Substitutions in a minibinder against ribosomal protein L24

The target is 50S ribosomal protein L24 from an unclassified member of the Gemmatimonadota.

Target sequence: MADIGWARSRGNRAEGQGLRRGAWYRVVENPQKDYVVLDVHHVEIRIPKGDVEIRSERPNAWSVVREPHLVCPGCHARTVIPEGRKDAKCHECGRTYAIDWKDSG

Starting binder: NRMRRLIRGIIRFIREDARSERERQRLLRHTVEFLREKYRRDPRRLREALRFLQRLLREQGWNFDINQ

The two are predicted to dock like this:
Amino acid sequence: MADIGWARSRGNRAEGQGLRRGAWYRVVENPQKDYVVLDVHHVEIRIPKGDVEIRSERPNAWSVVREPHLVCPGCHARTVIPEGRKDAKCHECGRTYAIDWKDSG
Amino acid sequence: NRMRRLIRGIIRFIREDARSERERQRLLRHTVEFLREKYRRDPRRLREALRFLQRLLREQGWNFDINQ
């Protein structure tokens, strides 16, 4: 019911296990151990906690994956948007989200 | 040349990140829209940007019609 948390890659180790750079993945299990379990495209993977950044709240804004590229918080779609815009509609999922130009993955 | 560095960076990201031809085509379309907005008040600079983009696409071997 309530989300346990959300995780985003910190680097090449997580990306080598299939996480897309800048994308947030739902935490399925967060035991009192050195790993978390993530839902990565409907496959549960164990990943070291040191290889991901974890947030308790569902992401609700575009974040910067590599300027000028943004990543959709809902569907991981990438896009290029001119700096200064405050929100954008995702062409892949159709939802509009605010843009957090200071959040960089 | 700041414009050329920007476009090279965009293309490198697309090469490294896109996971399908459909995604690559969408990102390239978004890149053209981005450049048209960025240089909307400078038609000469826009023309230069699109010509350079087209050259890079040919070097990558990517099929993409900048004018569509």

None of these binders has been made or tested, so every structure and binding effect is a prediction.

1. Q: Does Ile14Met/Asp17Asn push the predicted affinity of the starting binder, the first incumbent, up or down? A: Down, by a long way. Both sites are in the binder's first helix. Ile14 only grazes target His69, but Asp17 forms salt bridges with target Arg20 and Arg78 and a backbone hydrogen bond with Arg20. The mutant cannot be placed reliably on the target. Neutral asparagine cannot form salt bridges, a plausible cause, though methionine may share the blame.

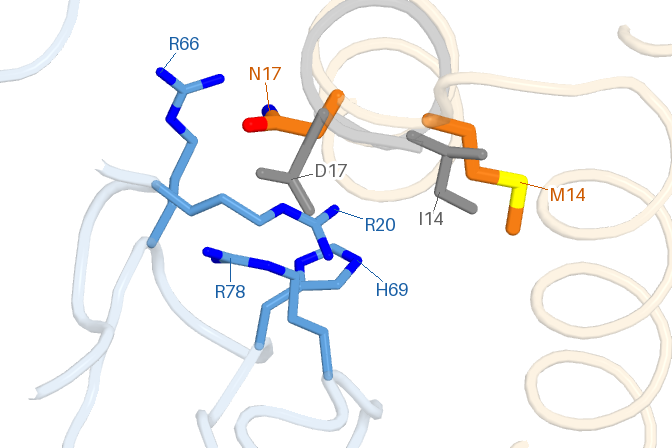
Ile14Met/Asp17Asn is shown with target Arg20, Arg66, His69 and Arg78, with old side chains gray, new ones orange and target residues blue. In every panel, a dashed line is a polar contact in that particular model; only those that persist from model to model count as bonds in the text.

2. Q: Is Gly9Phe/Asp17Glu predicted to outperform the incumbent at binding? A: No, it underperforms badly, and its position on the target is uncertain. Glutamate keeps the charge of binder Asp17 but holds it farther out, perhaps misaligning the salt bridges. Phenylalanine adds considerable bulk to the first helix, where Gly9 just brushes target Arg66. Either could be responsible.

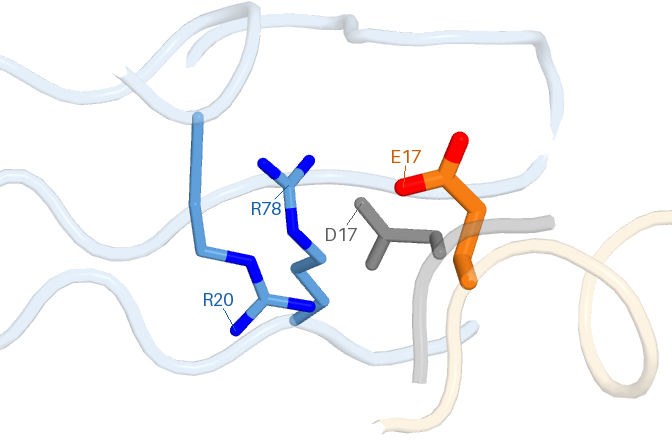
Asp17Glu is shown with target Arg20 and Arg78.

3. Q: Following His30Phe/Phe34Leu, how does modelled binding compare with the incumbent's? A: It is worse. In the binder's second helix, His30 hydrogen-bonds to target Thr79 and rests against His91. Phenylalanine touches both, plus Val80, but cannot make that bond. Leu34 keeps the old ring's contacts with target Pro68, Val80, Ile81 and Pro82, and binder Leu27 reaches Thr79. The added packing may not repay the lost hydrogen bond.

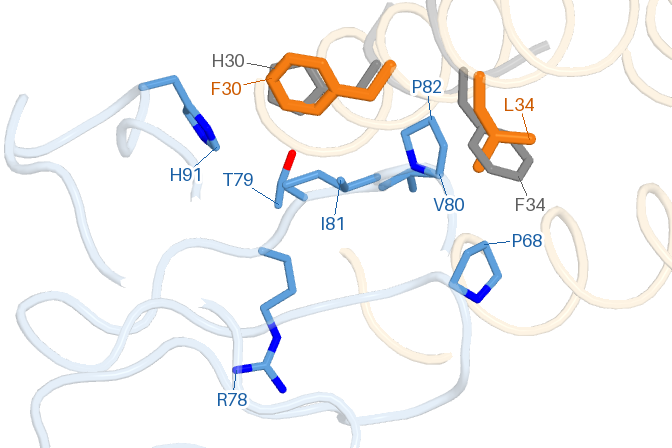
His30Phe/Phe34Leu is shown with target Pro68, Thr79, Val80, Ile81, Pro82 and His91.

4. Q: Does Ile10Leu/Glu23Arg weaken or strengthen the binder's predicted grip? A: It weakens it greatly, leaving no dependable bound structure. Binder Ile10, in the first helix, lies against target Pro68 and His69, while Glu23, in the second, pairs with target Arg20. Arginine turns that attraction into a likely repulsion, although leucine's different branching could also matter.

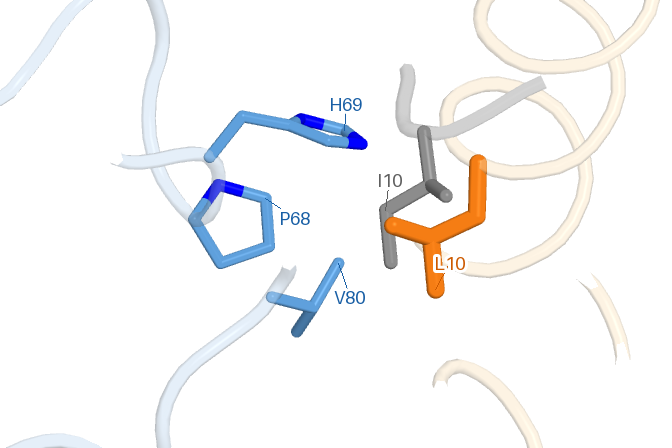
Ile10Leu is shown with target Pro68, His69 and Val80.

5. Q: Is the Ile10Val/Arg22Lys mutant expected to bind worse? A: Yes, worse. Valine is a carbon shorter than isoleucine and only skims target residues Arg66 through His69. Binder position 22, in the second helix, makes no lasting contact with either side chain. Binder Phe13 gains contact with target Arg78, but Glu37 leaves target Pro82. Looser packing at position 10 is the likelier explanation.

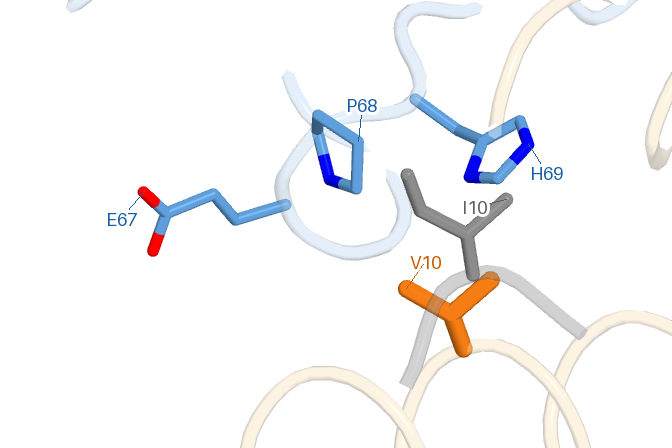
Ile10Val is shown with target Glu67, Pro68 and His69.

6. Q: Does Phe13Leu/Glu37Ser move the computed affinity up or down? A: Sharply down. Binder Phe13, in the first helix, covers target Val65, Arg66 and His69, and Glu37, in the second, leans on target Pro82. Both replacements are smaller and might loosen the two helices' hold together, but the mutant's placement is too uncertain to tell.

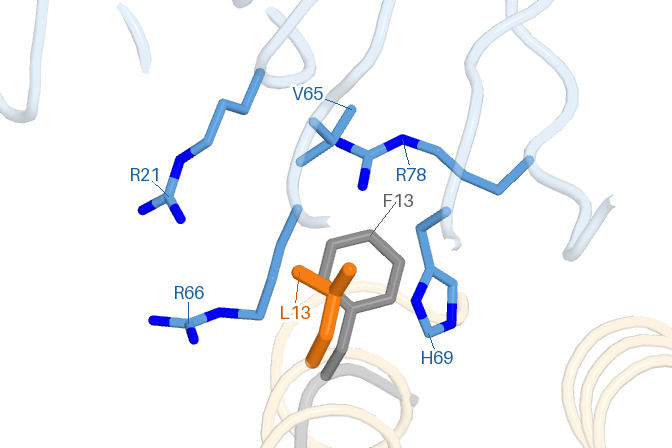
Phe13Leu is shown with target Val65, Arg66 and His69.

7. Q: Should Phe13Leu/Ile14His outperform the incumbent in modelled binding? A: No, it falls far short, again without a trustworthy bound arrangement. Leucine removes the binder's ring beside target Val65, Arg66 and His69, and histidine puts a polar group where Ile14 lightly meets His69. Suspicion falls on Leu13, shared with the previous mutant, though it is not tested alone.

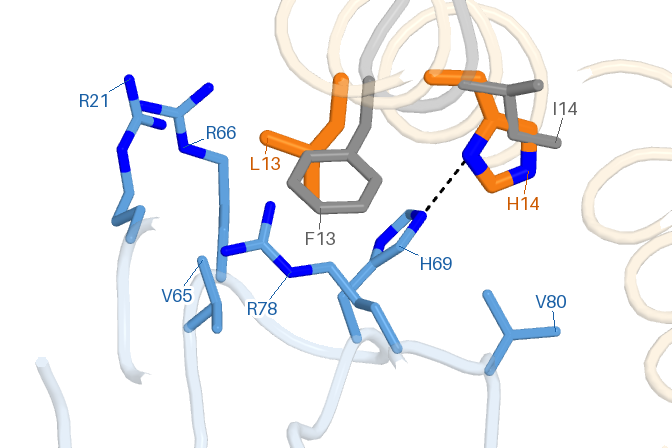
Phe13Leu/Ile14His is shown with target Val65, Arg66, His69 and Val80.

8. Q: With Phe13Tyr/Phe34Met, how does predicted binding compare with the incumbent's? A: It is better, and this mutant becomes the incumbent. Binder Tyr13 keeps the contacts with target Val65, Arg66 and His69. Met34 gives up target Pro68 but retains Val80, Ile81 and Pro82. Elsewhere, binder Leu27 reaches target Thr79, and Lys38 forms a salt bridge with target Glu83. Flexible methionine may let the second helix settle more comfortably, but the two substitutions' effects cannot be separated.

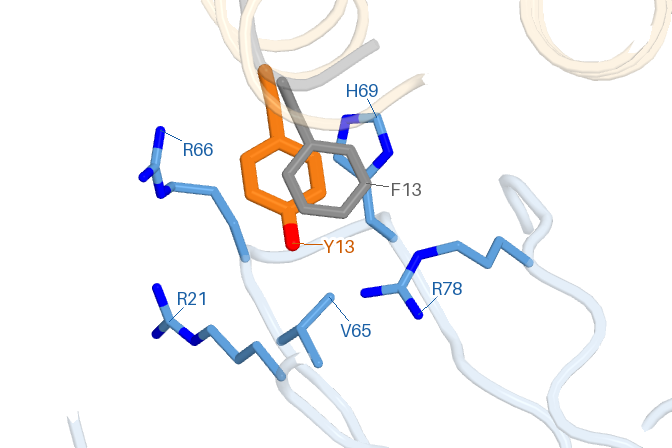
Phe13Tyr is shown with target Val65, Arg66 and His69.

9. Q: Is Arg26His/His30Ser expected to weaken or strengthen the grip? A: It strengthens it, and both substitutions join the incumbent. In the second helix, binder Arg26 touches target His91 and pairs with Glu92, whereas His26 nestles against Thr79 and His91 and hydrogen-bonds to both. Ser30 gives up histidine's contacts with those same residues and instead meets target Val80, bonding to its backbone. Binder Arg22 takes over the Glu92 salt bridge. These polar contacts seem to outweigh the separation of binder Leu6 from target Pro68 and of Met34 from target Ile81.

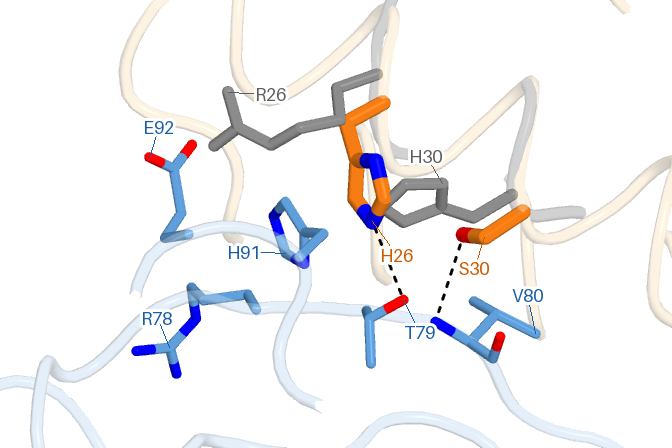
Arg26His/His30Ser is shown with target Thr79, Val80, His91 and Glu92.

10. Q: Is Leu6Phe/Glu23Phe predicted to bind worse? A: Yes, much worse, with no credible placement on the target. Binder Leu6, early in the first helix, now scarcely reaches target Pro68, while Glu23 still pairs with target Arg20. As in mutant 4, removing this acid accompanies a large loss, which suggests its charge matters, though the new ring at position 6 could contribute.

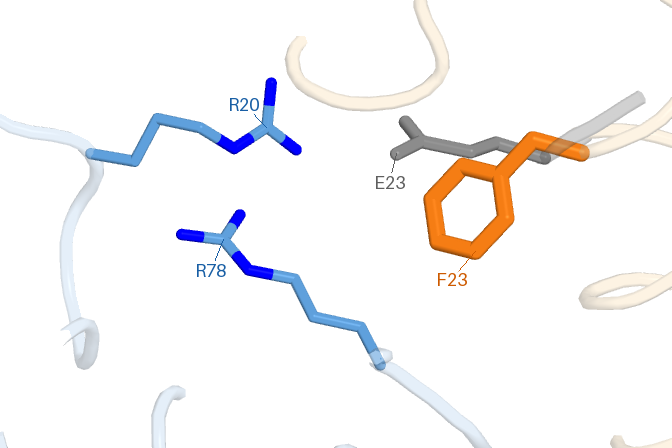
Glu23Phe is shown with target Arg20 and Arg78.

11. Q: Does Tyr13Leu/His26Arg send the modelled affinity up or down? A: Down. Binder Leu13 keeps tyrosine's partners, target Val65, Arg66 and His69. Arg26 still bonds to target His91 but loses both the hydrogen bond and the packing with Thr79. Target His69 exchanges contact with binder Ile14 for contacts with Asp17 and Leu27. Losing Thr79 is a reasonable explanation, although leucine may also fit less snugly.

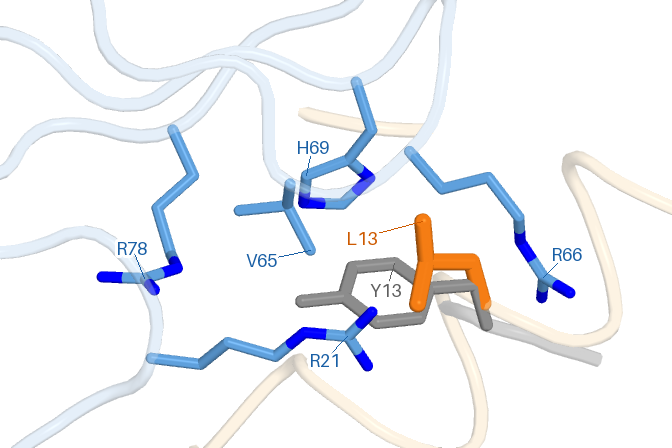
Tyr13Leu is shown with target Val65, Arg66 and His69.

12. Q: Is His26Arg/Met34Phe computed to outperform the incumbent? A: No, it underperforms by a wide margin. Binder Arg26 again holds target His91 without Thr79. Phe34 adds target Pro68 and Ile81 to methionine's Val80 and Pro82, while binder Ile10 replaces Ile14 against target His69. The wider contact brings no net benefit, perhaps because the rigid ring fits this version of the interface poorly.

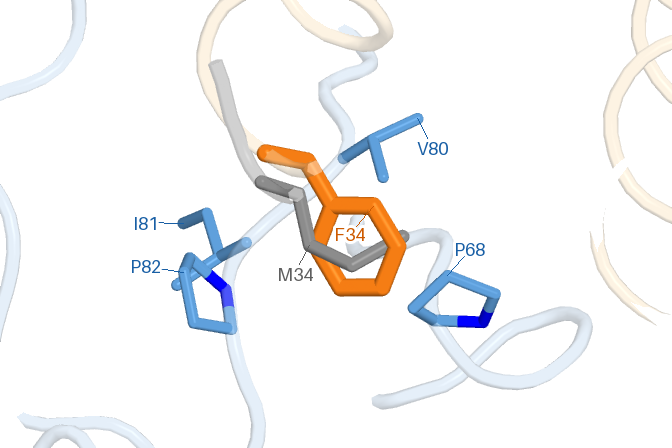
Met34Phe is shown with target Pro68, Val80, Ile81 and Pro82.

13. Q: Following Tyr13Leu/Met34Phe, how is the binder expected to compare with the incumbent? A: It binds far worse. Binder Leu13 keeps only target His69, losing Val65 and Arg66, while Phe34 adds target Pro68 to Val80 and Pro82. Among mutants 11 to 13, those carrying Phe34 fare worst, suggesting that methionine is worth keeping.

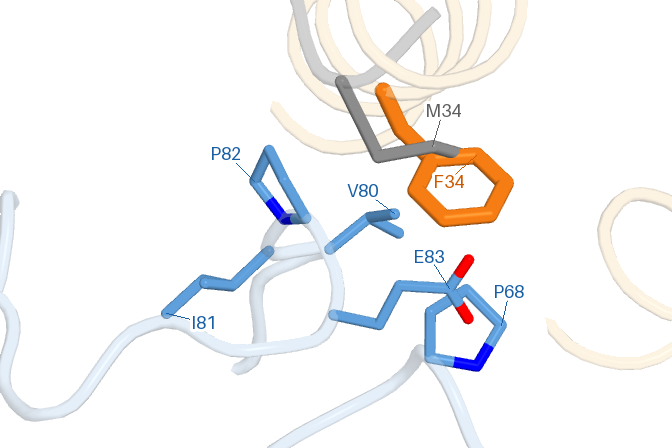
Met34Phe is shown with target Pro68, Val80, Ile81, Pro82 and Glu83.

14. Q: Does Arg19Trp/Arg22Lys weaken or strengthen the modelled grip? A: It weakens it severely. Binder Arg19, in the loop between the helices, lies against target Arg20 despite their like charges. Tryptophan removes that repulsion and also reaches target His41, while Lys22 preserves the salt bridge with target Glu92. Binder Tyr13 and Asp17 gain backbone hydrogen bonds with target Arg78. However, binder Ser30 loses its bond to target Val80, and Ile14 leaves target His69. The binder may have shifted, but these contacts do not explain so large a drop.

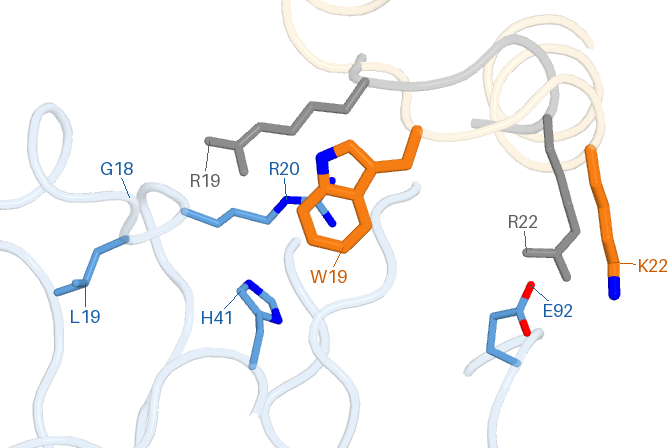
Arg19Trp/Arg22Lys is shown with target Leu19, Arg20, His41 and Glu92.

15. Q: Is Tyr13Asn/Met34Arg expected to bind worse? A: Yes, far worse, and no reliable complex emerges. Asparagine puts a small polar group where binder Tyr13 covers target Val65, Arg66 and His69. Arginine brings a charge to Met34's nonpolar partners, target Val80 and Pro82. Both patches probably prefer hydrophobic cover.

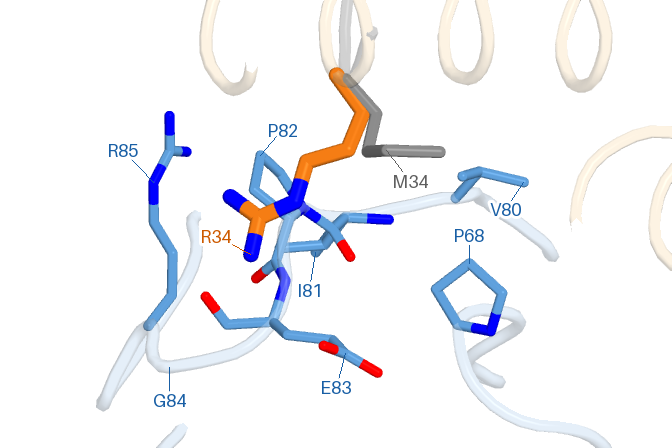
Met34Arg is shown laid onto the earlier design's pose, with target Pro68, Val80, Pro82 and Arg85.

16. Q: Does Tyr13Val/Glu16Phe push the predicted affinity up or down? A: Up, making this the new incumbent. Binder Val13 loses target Val65 but keeps Arg66 and His69. One helical turn along, Glu16's salt bridge with target Arg66 gives way to Phe16 lying against target Arg21. Binder Asp17 also loses its salt bridge with target Arg20. Aromatic rings can sit favorably against arginine, and compact valine may leave room for this one. Neither substitution can claim the credit alone, but position 13 evidently need not be aromatic.

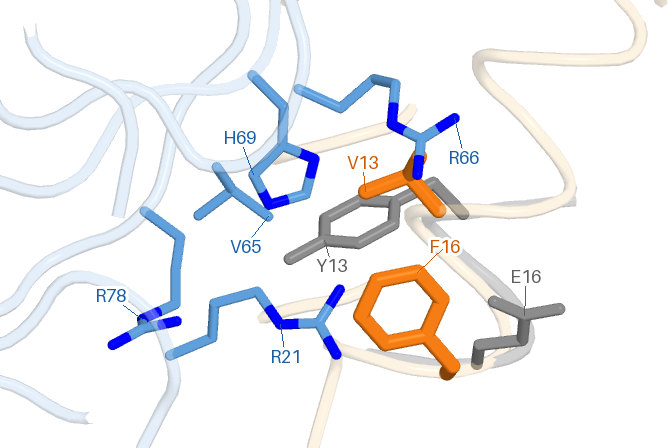
Tyr13Val/Glu16Phe is shown with target Arg21, Val65, Arg66 and His69.

17. Q: Is Arg19Gly/Glu37Asp predicted to outperform the incumbent? A: No, it trails far behind. Glycine all but removes the binder loop's contact with target Arg20 at position 19. Binder Glu37 touches target Pro82 and pairs with Arg85, whereas the shorter aspartate keeps only Pro82. Binder Phe16 also loses target Arg21. Shorter reach and a floppier loop may both contribute.

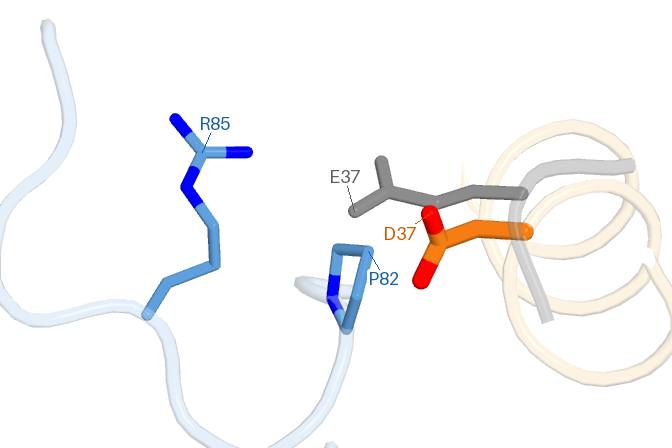
Glu37Asp is shown with target Pro82 and Arg85.

18. Q: After Ile14Leu/Ala18Lys, how does computed binding compare with the incumbent's? A: It is far worse, and the binding position is unresolved. Binder Ile14 only grazes target His69, and Ala18, in the loop, only grazes target Arg20, so lost contacts explain little. Lysine may be repelled by that arginine, or leucine may disturb the binder's own packing.

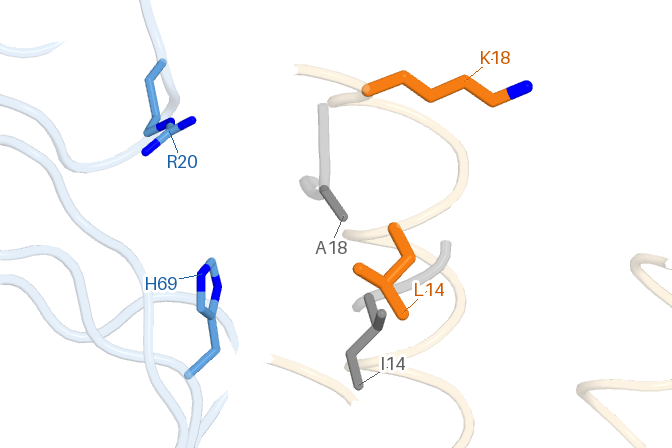
Ile14Leu/Ala18Lys is shown with target Arg20 and His69.

The best design overall is mutant 16, which differs from the start by Phe13Val/Glu16Phe/Arg26His/His30Ser/Phe34Met. It is predicted to bind far better than the starting binder, and its interface is modelled with confidence.

Final binder: NRMRRLIRGIIRVIRFDARSERERQHLLRSTVEMLREKYRRDPRRLREALRFLQRLLREQGWNFDINQ

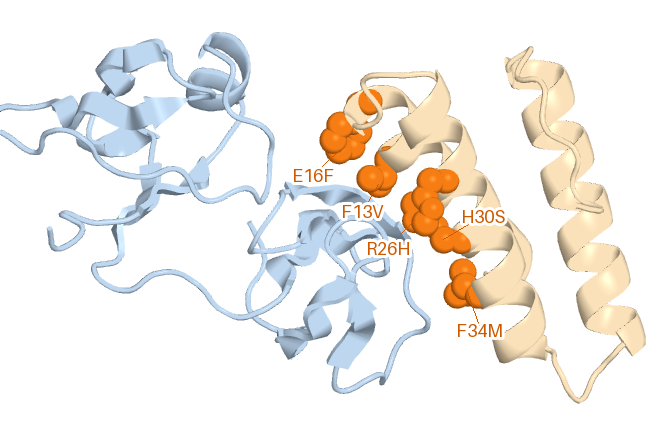
The final complex is shown with the target pale blue, the binder pale orange and the side chains that differ from the start as orange spheres.

Since every mutant carries paired substitutions, the preferences at single positions are inferences. The predictions favor acids facing the target's arginines: binder Asp17 with Arg78, Glu23 with Arg20, and the longer reach of Glu37 toward Arg85. Binder Arg22 supplies the opposite charge for target Glu92. Along the target strand, they favor compact hydrogen-bonding side chains, with binder His26 engaging Thr79 and His91, and Ser30 engaging the backbone of Val80.

Hydrophobic side chains complete the modelled interface: binder Ile10 on target Pro68, Val13 on Arg66 and His69 together with Phe16 on Arg21, Leu27 on His69, Arg78 and Thr79, and flexible Met34 on Val80 and Pro82. The predictions discourage removing the acids at binder positions 17 and 23, placing leucine or asparagine at 13, and putting arginine or a restored phenylalanine at 34. They also favor leaving binder Ile14, Ala18 and Arg19 alone, however slight or awkward their contacts appear.